The target was a Uma2 family endonuclease from Acidobacteriota.

Target sequence: MATATPLPISVSEYLHTSYRPDCDYVDGIIEERNLGELDHAAMQGALMQWFSQHAREWGIHVYPEIRVQVSSTRFRIADICLVSRQAPREQIIQTPPVAVIEILSPEDRRPRYAQRLDDYRHMGVKHIWVIDPATRKGFDCSSRDWIETSHFVVSGSPVHLDLAALFAAIDEDHAR

Starting nanobody, numbered sequentially along the chain: EVQLVESGGGLVQAGGSLRLSCVASGIDISDDTMAWYRQPPGNERDWVATITSRGINYADSVKGRFTVSRDNAKNTLYLQMNSLEPEDTATYYCWDNDAQIWGQGTLVTVSS

Structure prediction before any mutation:
């Protein structure tokens, strides 16, 4: 019995096709994303709320679930992008955002996830932050290493995130 | 003072070629992520191409016709534009993502 590899989909085809939910595109292959669960959704909401409060003051826009063209043939759907207000306005992000924030789901231990972070690094994103809601740990992944931290900063900018305060806010909102 | 200054725009016939320059002063662009954008008359700025330390990405509409290069000795980013079409008529802007600055733009007009 022969097993066939799926035929590659062109960049043009990917861009003109509606996917539900939105999908990554990696060198001709559509990659489905994990379904959102409460912990992921709550973290994404908290991040949006935190950055939106300061967005004008800090000179950024904060965008959830946005398509990023990380190379000529690769697209990723970022959980959160921080984009400078001086930067070009783009329907699909094609120049590096100030920061990319990724929120882990239970299934994000695969080699594919490492490639996702490398794609952001190759694109030129200088701040790549990963948050794990299950363990409540945060990681600066701007280099190839996963450097555990609870305090994230954008160099030369007031933009920052205190992870302990973020989880405290989520816990307070969920408490009675 | 940190500046990006574009030059090399002008009037060219369809099918022609043009080379744009973006000269940087006050910063070293050798490892910077930089981009070319263009703004057609009466429209928003559109992405053209991005150069990083690791490679170059092009918009589909210009792929195969436009080439980005960088001369580190001259601190200059280039856009070589071949097989120009009237739809390429726009003001072309240089953007340095690391420094978060725009150039002033240079006008390219492609006539039939």
């Amino acid at each position: 019995m022969a097993t066939a590899t799926p035929l590659p989909i062109s960049v043009s085809e990917y861009l003109h096709t509606s996917y539900r939910p939105d999908c990554d595109y990696v060198d001709g292959i559509i990659e489905e994303r994990n379904l959102g669960e409460l912990d992921h959704a709550a973290m994404q909401g908290a991040l949006m709320q935190w950055f939106s409060q300061h967005a004008r003051e800090w000179g950024i826009h904060v965008y959830p679930e946005i398509r990023v063209q990380v190379s000529s043939t690769r697209f990723r759907i970022a959980d959160i992008c921080l984009v400078s207000r001086q930067a070009p306005r783009e329907q699909i992000i094609q120049t590096p955002p100030v920061a990319v924030i990724e929120i882990l789901s239970p299934e994000d231990r695969r080699p594919r996830y490492a490639q996702r972070l490398d794609d952001y690094r190759h694109m030129g994103v200088k701040h790549i932050w990963v948050i794990d809601p299950a363990t409540r740990k945060g990681f600066d992944c701007s280099s190839r290493d996963w450097i555990e931290t609870s305090h994230f900063v954008v160099s030369g900018s007031p933009v920052h995130l205190d992870l302990a305060a973020l989880f405290a806010a989520i816990d307070e909102d969920h408490a009675r | 003072e940190v500046q990006l200054v574009e030059s090399g725009g002008g009037l060219v016939q369809a099918g022609g070629s043009l080379r744009l320059s973006c000269v940087a002063s006050g910063i070293d662009i050798s490892d910077d992520t930089m981009a070319w954008y263009r703004q057609p008359p009466g429209n928003e700025r559109d992405w053209v191409a991005t150069i990083t330390s690791r490679g170059i990405n092009y918009a589909d509409s210009v792929k195969g016709r436009f080439t980005v290069s960088r001369d580190n000795a001259k601190n200059t980013l280039y856009l070589q534009m071949n097989s120009l079409e009237p739809e390429d008529t726009a003001t072309y802007y240089c953007w340095d993502n690391d420094a978060q600055i725009w150039g002033q733009g240079t006008l390219v007009t492609v006539s039939s």

All structures, and every judgment that a substitution strengthened, weakened or maintained binding, came from computation rather than measurement.

## Step 1: T52N + R54K

This pair of CDR2 substitutions was predicted to stabilize the complex relative to the starting design, and became the baseline. The binder's Thr52 had hydrogen-bonded to the backbone of target His122 and rested against Met123, whereas Asn52 bonded to the backbone of both helical residues. Lys54 kept the contact that Arg54 had made with target His122 but lost that with Arg121. The asparagine amide may suit these backbone groups, although neither substitution was tested alone.

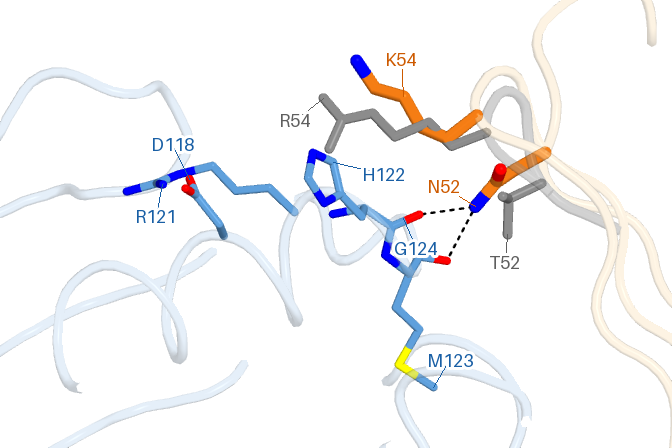
T52N + R54K near target Arg121, His122 and Met123, with old side chains in gray, new ones in orange and target residues in blue. Only one of the repeated predictions is pictured each time, with dashes for its possible hydrogen bonds; only those that persist from model to model count as bonds in the text.

## Step 2: T33D + Q100E

Together, T33D in CDR1 and Q100E in CDR3 were predicted to destabilize the complex severely. In the baseline, Thr33 lay against target Pro96, and Gln100 hydrogen-bonded to target Ser84. The variant could not be placed reliably on the target, so its contacts were unknown. Both substitutions added negative charge, which may have been particularly costly beside the nonpolar proline ring.

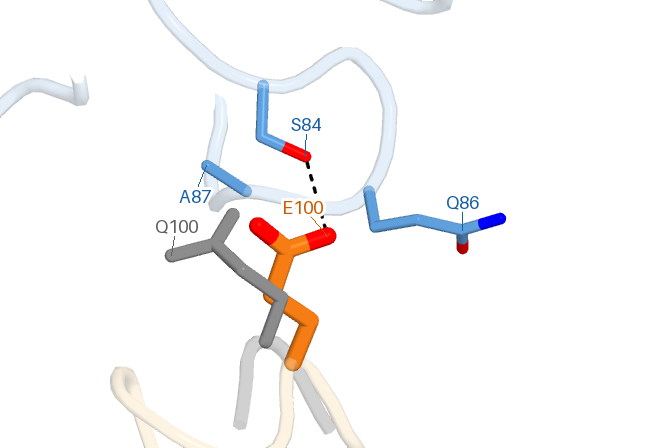
Q100E near target Ser84, Gln86 and Ala87.

## Step 3: T33D + Q100H

A large destabilization was also predicted for T33D + Q100H, again without a dependable binding geometry. Histidine replaced the flexible amide facing target Ser84 with a rigid ring. The recurrence of Asp33 cast suspicion on a charge next to target Pro96, but position 100 had changed both times.

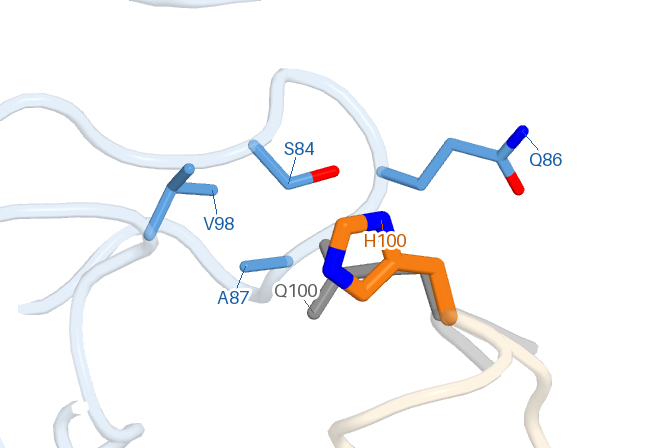
Q100H near target Ser84, Gln86, Ala87 and Val98.

## Step 4: D98Y

D98Y, in CDR3, was predicted to destabilize the complex greatly. The binder's Asp98 had formed a salt bridge with target Lys126, which a bulky, neutral tyrosine cannot reproduce. No trustworthy model of the complex emerged, leaving open whether lost charge or added size mattered more.

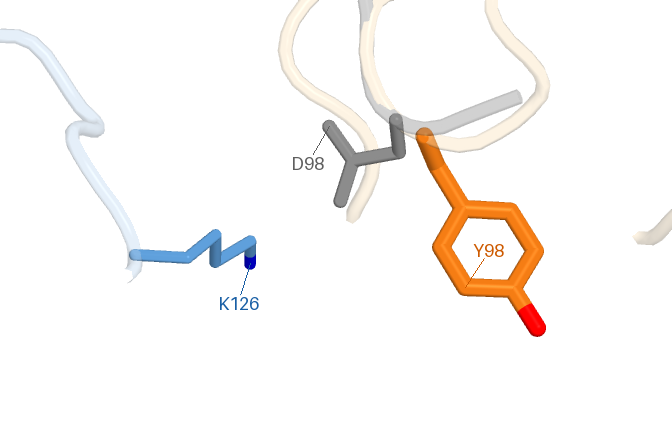
D98Y near target Lys126, with the variant laid onto the earlier design's pose.

## Step 5: T50L + N57I

These CDR2 substitutions were predicted to be strongly destabilizing. Thr50 had only grazed target Gln94 and Thr95, while Asn57 had contacted target Ser71 and hydrogen-bonded to the backbone and side chain of Ser72. The variant's position on the target was uncertain. Isoleucine has no polar side-chain group to offer a serine, and leucine may have crowded its site, but these effects could not be separated.

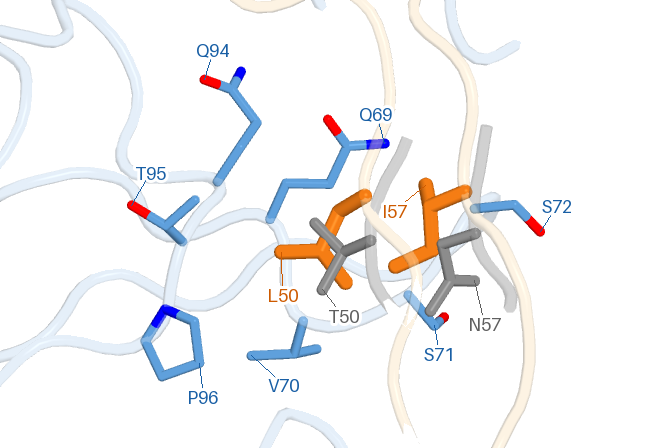
T50L + N57I near target Ser71, Ser72, Gln94 and Thr95.

## Step 6: A35P

The predicted stability of the complex was essentially unchanged by A35P in CDR1. Ala35 had made marginal contact with target Thr95, and Pro35 made no consistent contact. Elsewhere, the binder's Asn57 and Asp60 gained contacts with target Ser72 and Val11, respectively, while Tyr37 lost its packing against target Thr95 and Asn97 its hydrogen bond to the target Pro96 backbone. Gains and losses may have offset each other, and Ala35 was retained.

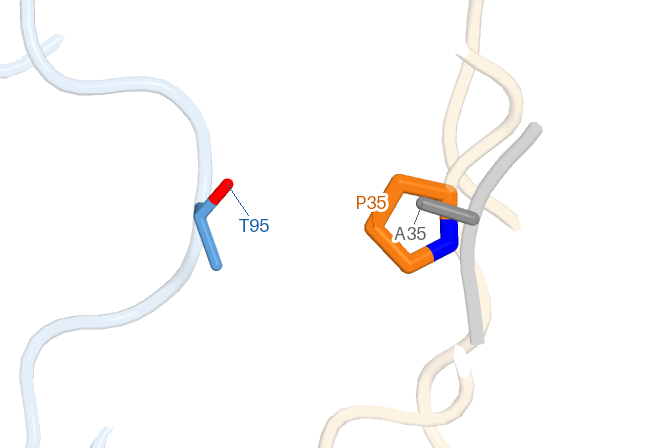
A35P near target Thr95.

## Step 7: Q100E

On its own, Q100E was predicted to stabilize the complex, and it entered the baseline. Glu100 hydrogen-bonded to target Ser84, as Gln100 had. A carboxylate of the same reach may accept that bond more strongly, although the contacts alone did not explain the gain. The result also implicated T33D in step 2, since that was the only difference between the two variants.

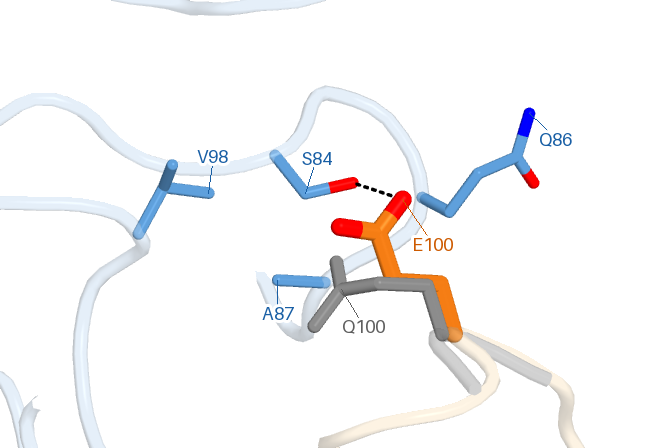
Q100E beside target Ser84, Gln86, Ala87 and Val98.

## Step 8: N57Y + N97S

The prediction for N57Y + N97S was a far less stable complex, with no well-defined arrangement of the partners. Asn57 had engaged target Ser71 and Ser72, and Asn97 in CDR3 had lain against target Pro96 while hydrogen-bonding to its backbone. Tyrosine may have fitted poorly beside the serines, or Ser97 may have been too short to reach the proline.

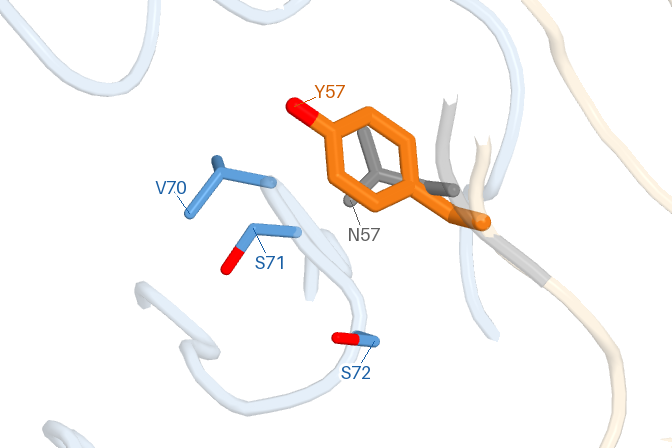
N57Y near target Val70, Ser71 and Ser72.

## Step 9: D98S

D98S was predicted to destabilize the complex, though less drastically than D98Y had. Ser98 still reached target Lys126, but a hydrogen bond took the place of the salt bridge. The two substitutions together suggested that a small polar residue could preserve part of the interaction, while negative charge served the lysine better.

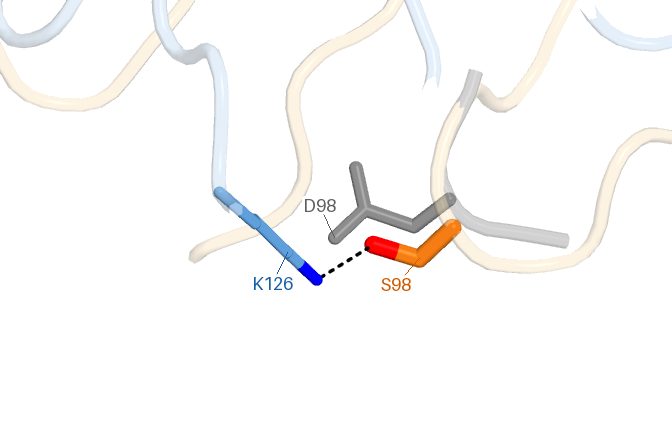
D98S near target Lys126.

## Step 10: N97S + E100H

Combining these CDR3 substitutions was predicted to destabilize the complex sharply. They removed the amide that bonded to the backbone of target Pro96 and the carboxylate that bonded to target Ser84, and the new contacts could not be modelled with confidence. Ser97 and His100 had each appeared in another strongly disfavored pair, but neither was examined alone.

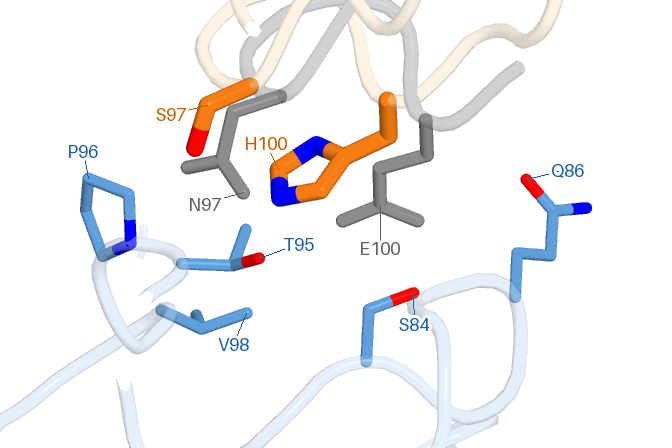
N97S + E100H near target Ser84, Thr95 and Pro96.

## Step 11: T50I

For T50I alone, a large loss of stability was predicted. Ile50 sat against target Thr95, which Thr50 had only brushed. However, the binder's Trp47 lost contact with target Gln69, and both Asn57 and the Tyr58 backbone lost a hydrogen bond to target Ser72. The larger side chain may have improved local packing at the expense of the neighboring polar contacts.

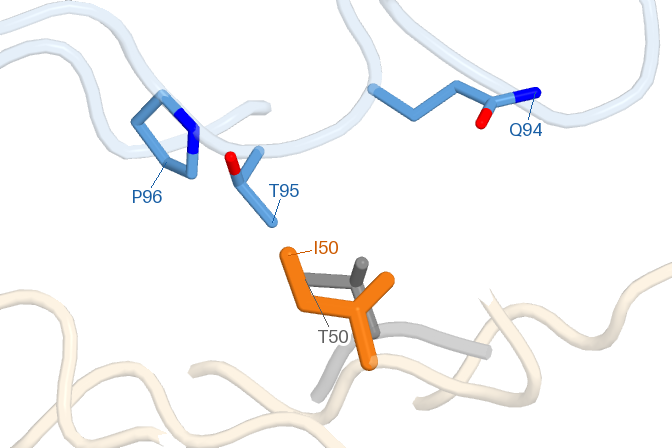
T50I near target Gln94, Thr95 and Pro96.

## Step 12: N57H + Y58F

N57H + Y58F, both in CDR2, were predicted to destabilize the complex. His57 stayed against target Ser71 but lacked the hydrogen bonds that Asn57 had made to Ser72. Phe58 had no persistent target contact, whereas the Tyr58 backbone had also bonded to Ser72. Because phenylalanine has the same backbone groups, that loss suggested a local displacement, which either substitution could have caused.

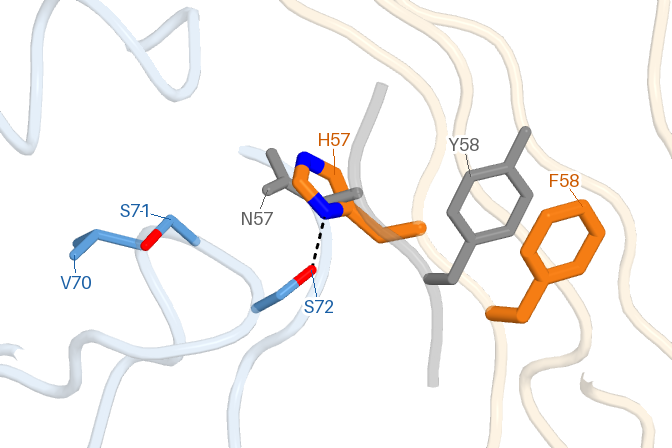
N57H + Y58F near target Val70, Ser71 and Ser72.

## Step 13: T50I + N57R

This combination was predicted to stabilize the complex, and both substitutions joined the baseline. Ile50 again lay against target Thr95. Arg57 gave up the Ser72 hydrogen bonds of Asn57, instead running along target Ser71 and Ser72 and bonding to the backbones of Gln69 and Gln94 and to the Gln94 side chain. The binder lost the hydrogen bonds from Tyr37 to target Thr95 and from Tyr58 to target Ser72, as well as the contact of Trp47 with target Gln69.

Comparison with step 11 showed that N57R made the difference when Ile50 was present, probably because its long side chain and guanidinium group reached new partners. Whether Ile50 itself helped alongside Arg57 was not tested.

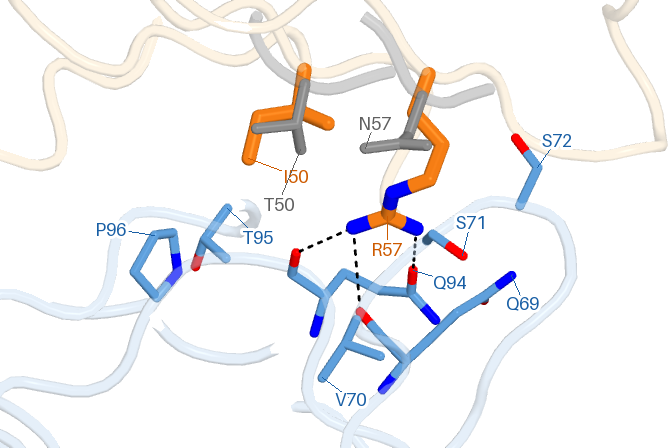
T50I + N57R near target Gln69, Ser71, Ser72, Gln94 and Thr95.

## Step 14: R57F

Substituting phenylalanine for Arg57 was predicted to leave the complex much less stable. Phe57 preserved the contacts with target Ser71 and Ser72 but made none of the hydrogen bonds to Gln69 and Gln94. Those bonds, more than coverage of the serines, therefore appeared to underlie the value of arginine.

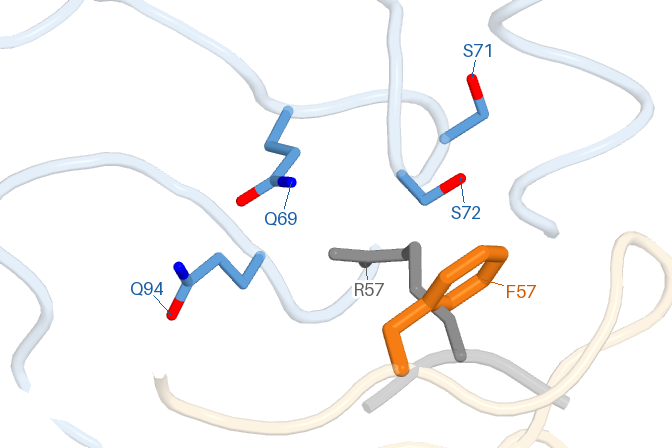
R57F near target Gln69, Ser71, Ser72 and Gln94.

## Step 15: R57P + D98E

Severe destabilization was predicted for R57P + D98E, and no credible bound structure was obtained. Proline could not supply the hydrogen bonds of Arg57 to target Gln69 and Gln94, and it also constrains the backbone. Glu98 kept the charge that had paired with target Lys126, on a longer side chain. Since losing arginine had been costly in step 14, this result said little about glutamate itself.

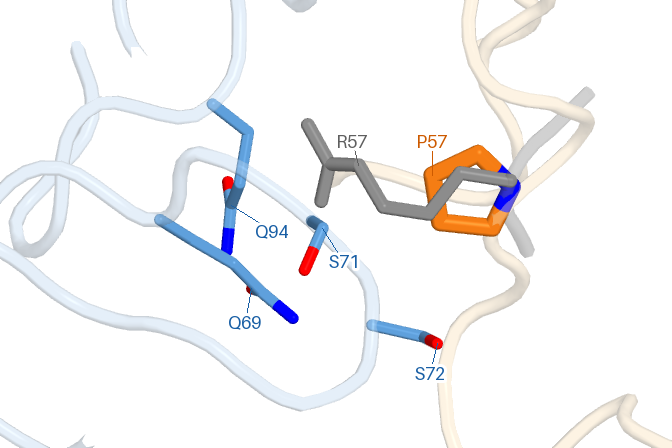
R57P near target Gln69, Ser71, Ser72 and Gln94.

## Step 16: W95L + N97L

The two CDR3 leucines were predicted to destabilize the complex substantially. Trp95 had covered target Gln86, Ala87 and Pro88, whereas Leu95 only skimmed Gln86. Leu97 lay against target Gln86 and Ala87, away from Pro96, the partner of Asn97.

The binder also shifted on the target. Thr33 left target Pro96, and Tyr37 exchanged its contacts with target Pro88 and Glu90 for a hydrogen bond to the Gln86 backbone. Trp47 met target Pro88, and Asp32 formed a salt bridge with target Lys126. These new contacts apparently did not compensate for the loss of the broad indole ring, the amide or both.

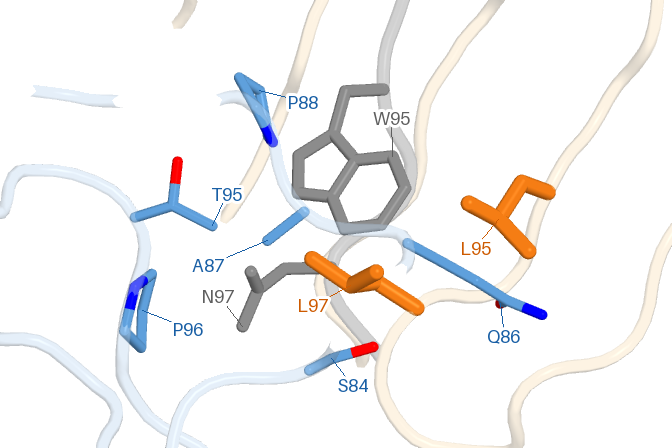
W95L + N97L near target Gln86, Ala87, Pro88 and Pro96.

## Step 17: N52G + E100D

N52G + E100D were predicted to destabilize the complex heavily, and the variant's placement was unresolved. Glycine removed the side chain that had bonded to the backbone of target His122 and Met123. Aspartate kept the charge of Glu100 but may have fallen short of target Ser84. Either change could have accounted for the result.

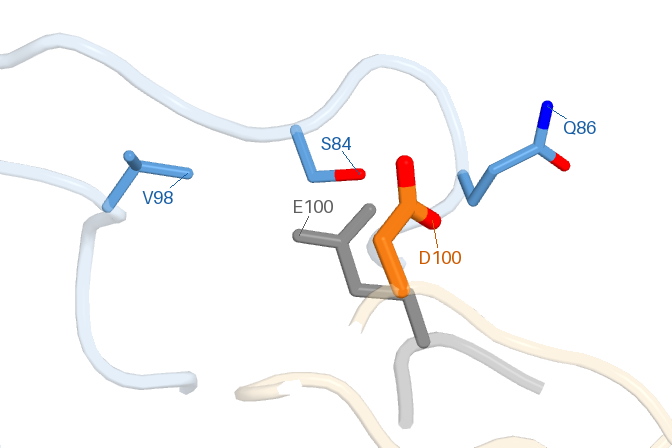
E100D near target Ser84, Gln86 and Val98.

## Final design and features favored by the target

The best design was the baseline from step 13, carrying T50I + T52N + R54K + N57R + Q100E. It was predicted to form a far more stable complex than the starting nanobody, with moderate confidence in the modelled interface.

Final sequence: EVQLVESGGGLVQAGGSLRLSCVASGIDISDDTMAWYRQPPGNERDWVAIINSKGIRYADSVKGRFTVSRDNAKNTLYLQMNSLEPEDTATYYCWDNDAEIWGQGTLVTVSS

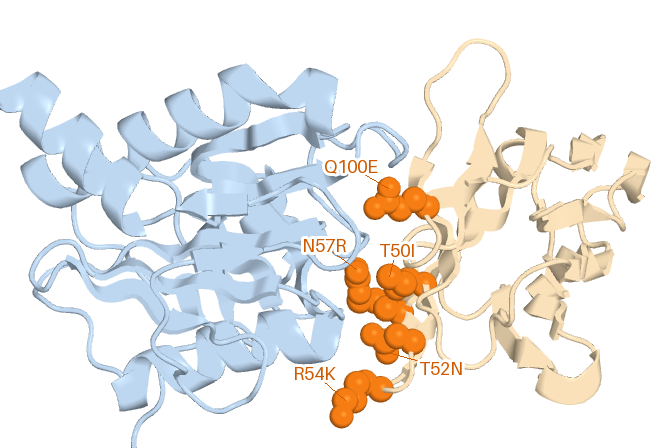
The whole final complex, with the target in pale blue, the binder in pale orange and the side chains that differ from the start as orange spheres.

The predictions favored polar side chains of suitable reach and charge. The clearest cases were the binder's Arg57, bonding to target Gln69 and Gln94; Asp98, paired with target Lys126; and Glu100, bonding to target Ser84. Support for Asn52 and Lys54 at the target helix bearing His122 and Met123, and for Asn97 at target Pro96, came only from paired substitutions.

The favored design also kept a small, uncharged Thr33 against target Pro96 and aromatic side chains against the target's loops. Trp95 covered Gln86 to Pro88, while framework Tyr37 contacted Pro88, Glu90 and Thr95, Trp47 met Gln94, and Trp102 met Gln86 and Pro88. The framework aromatics were never varied, so their importance rested on modelled contacts alone.

The predictions argued against aspartate at binder position 33, loss of the negative charge at 98, phenylalanine in place of Arg57, and leucines at both 95 and 97. Ile50 was favored only together with Arg57. In general, added nonpolar contact was not favored when it cost hydrogen bonds without supplying new ones.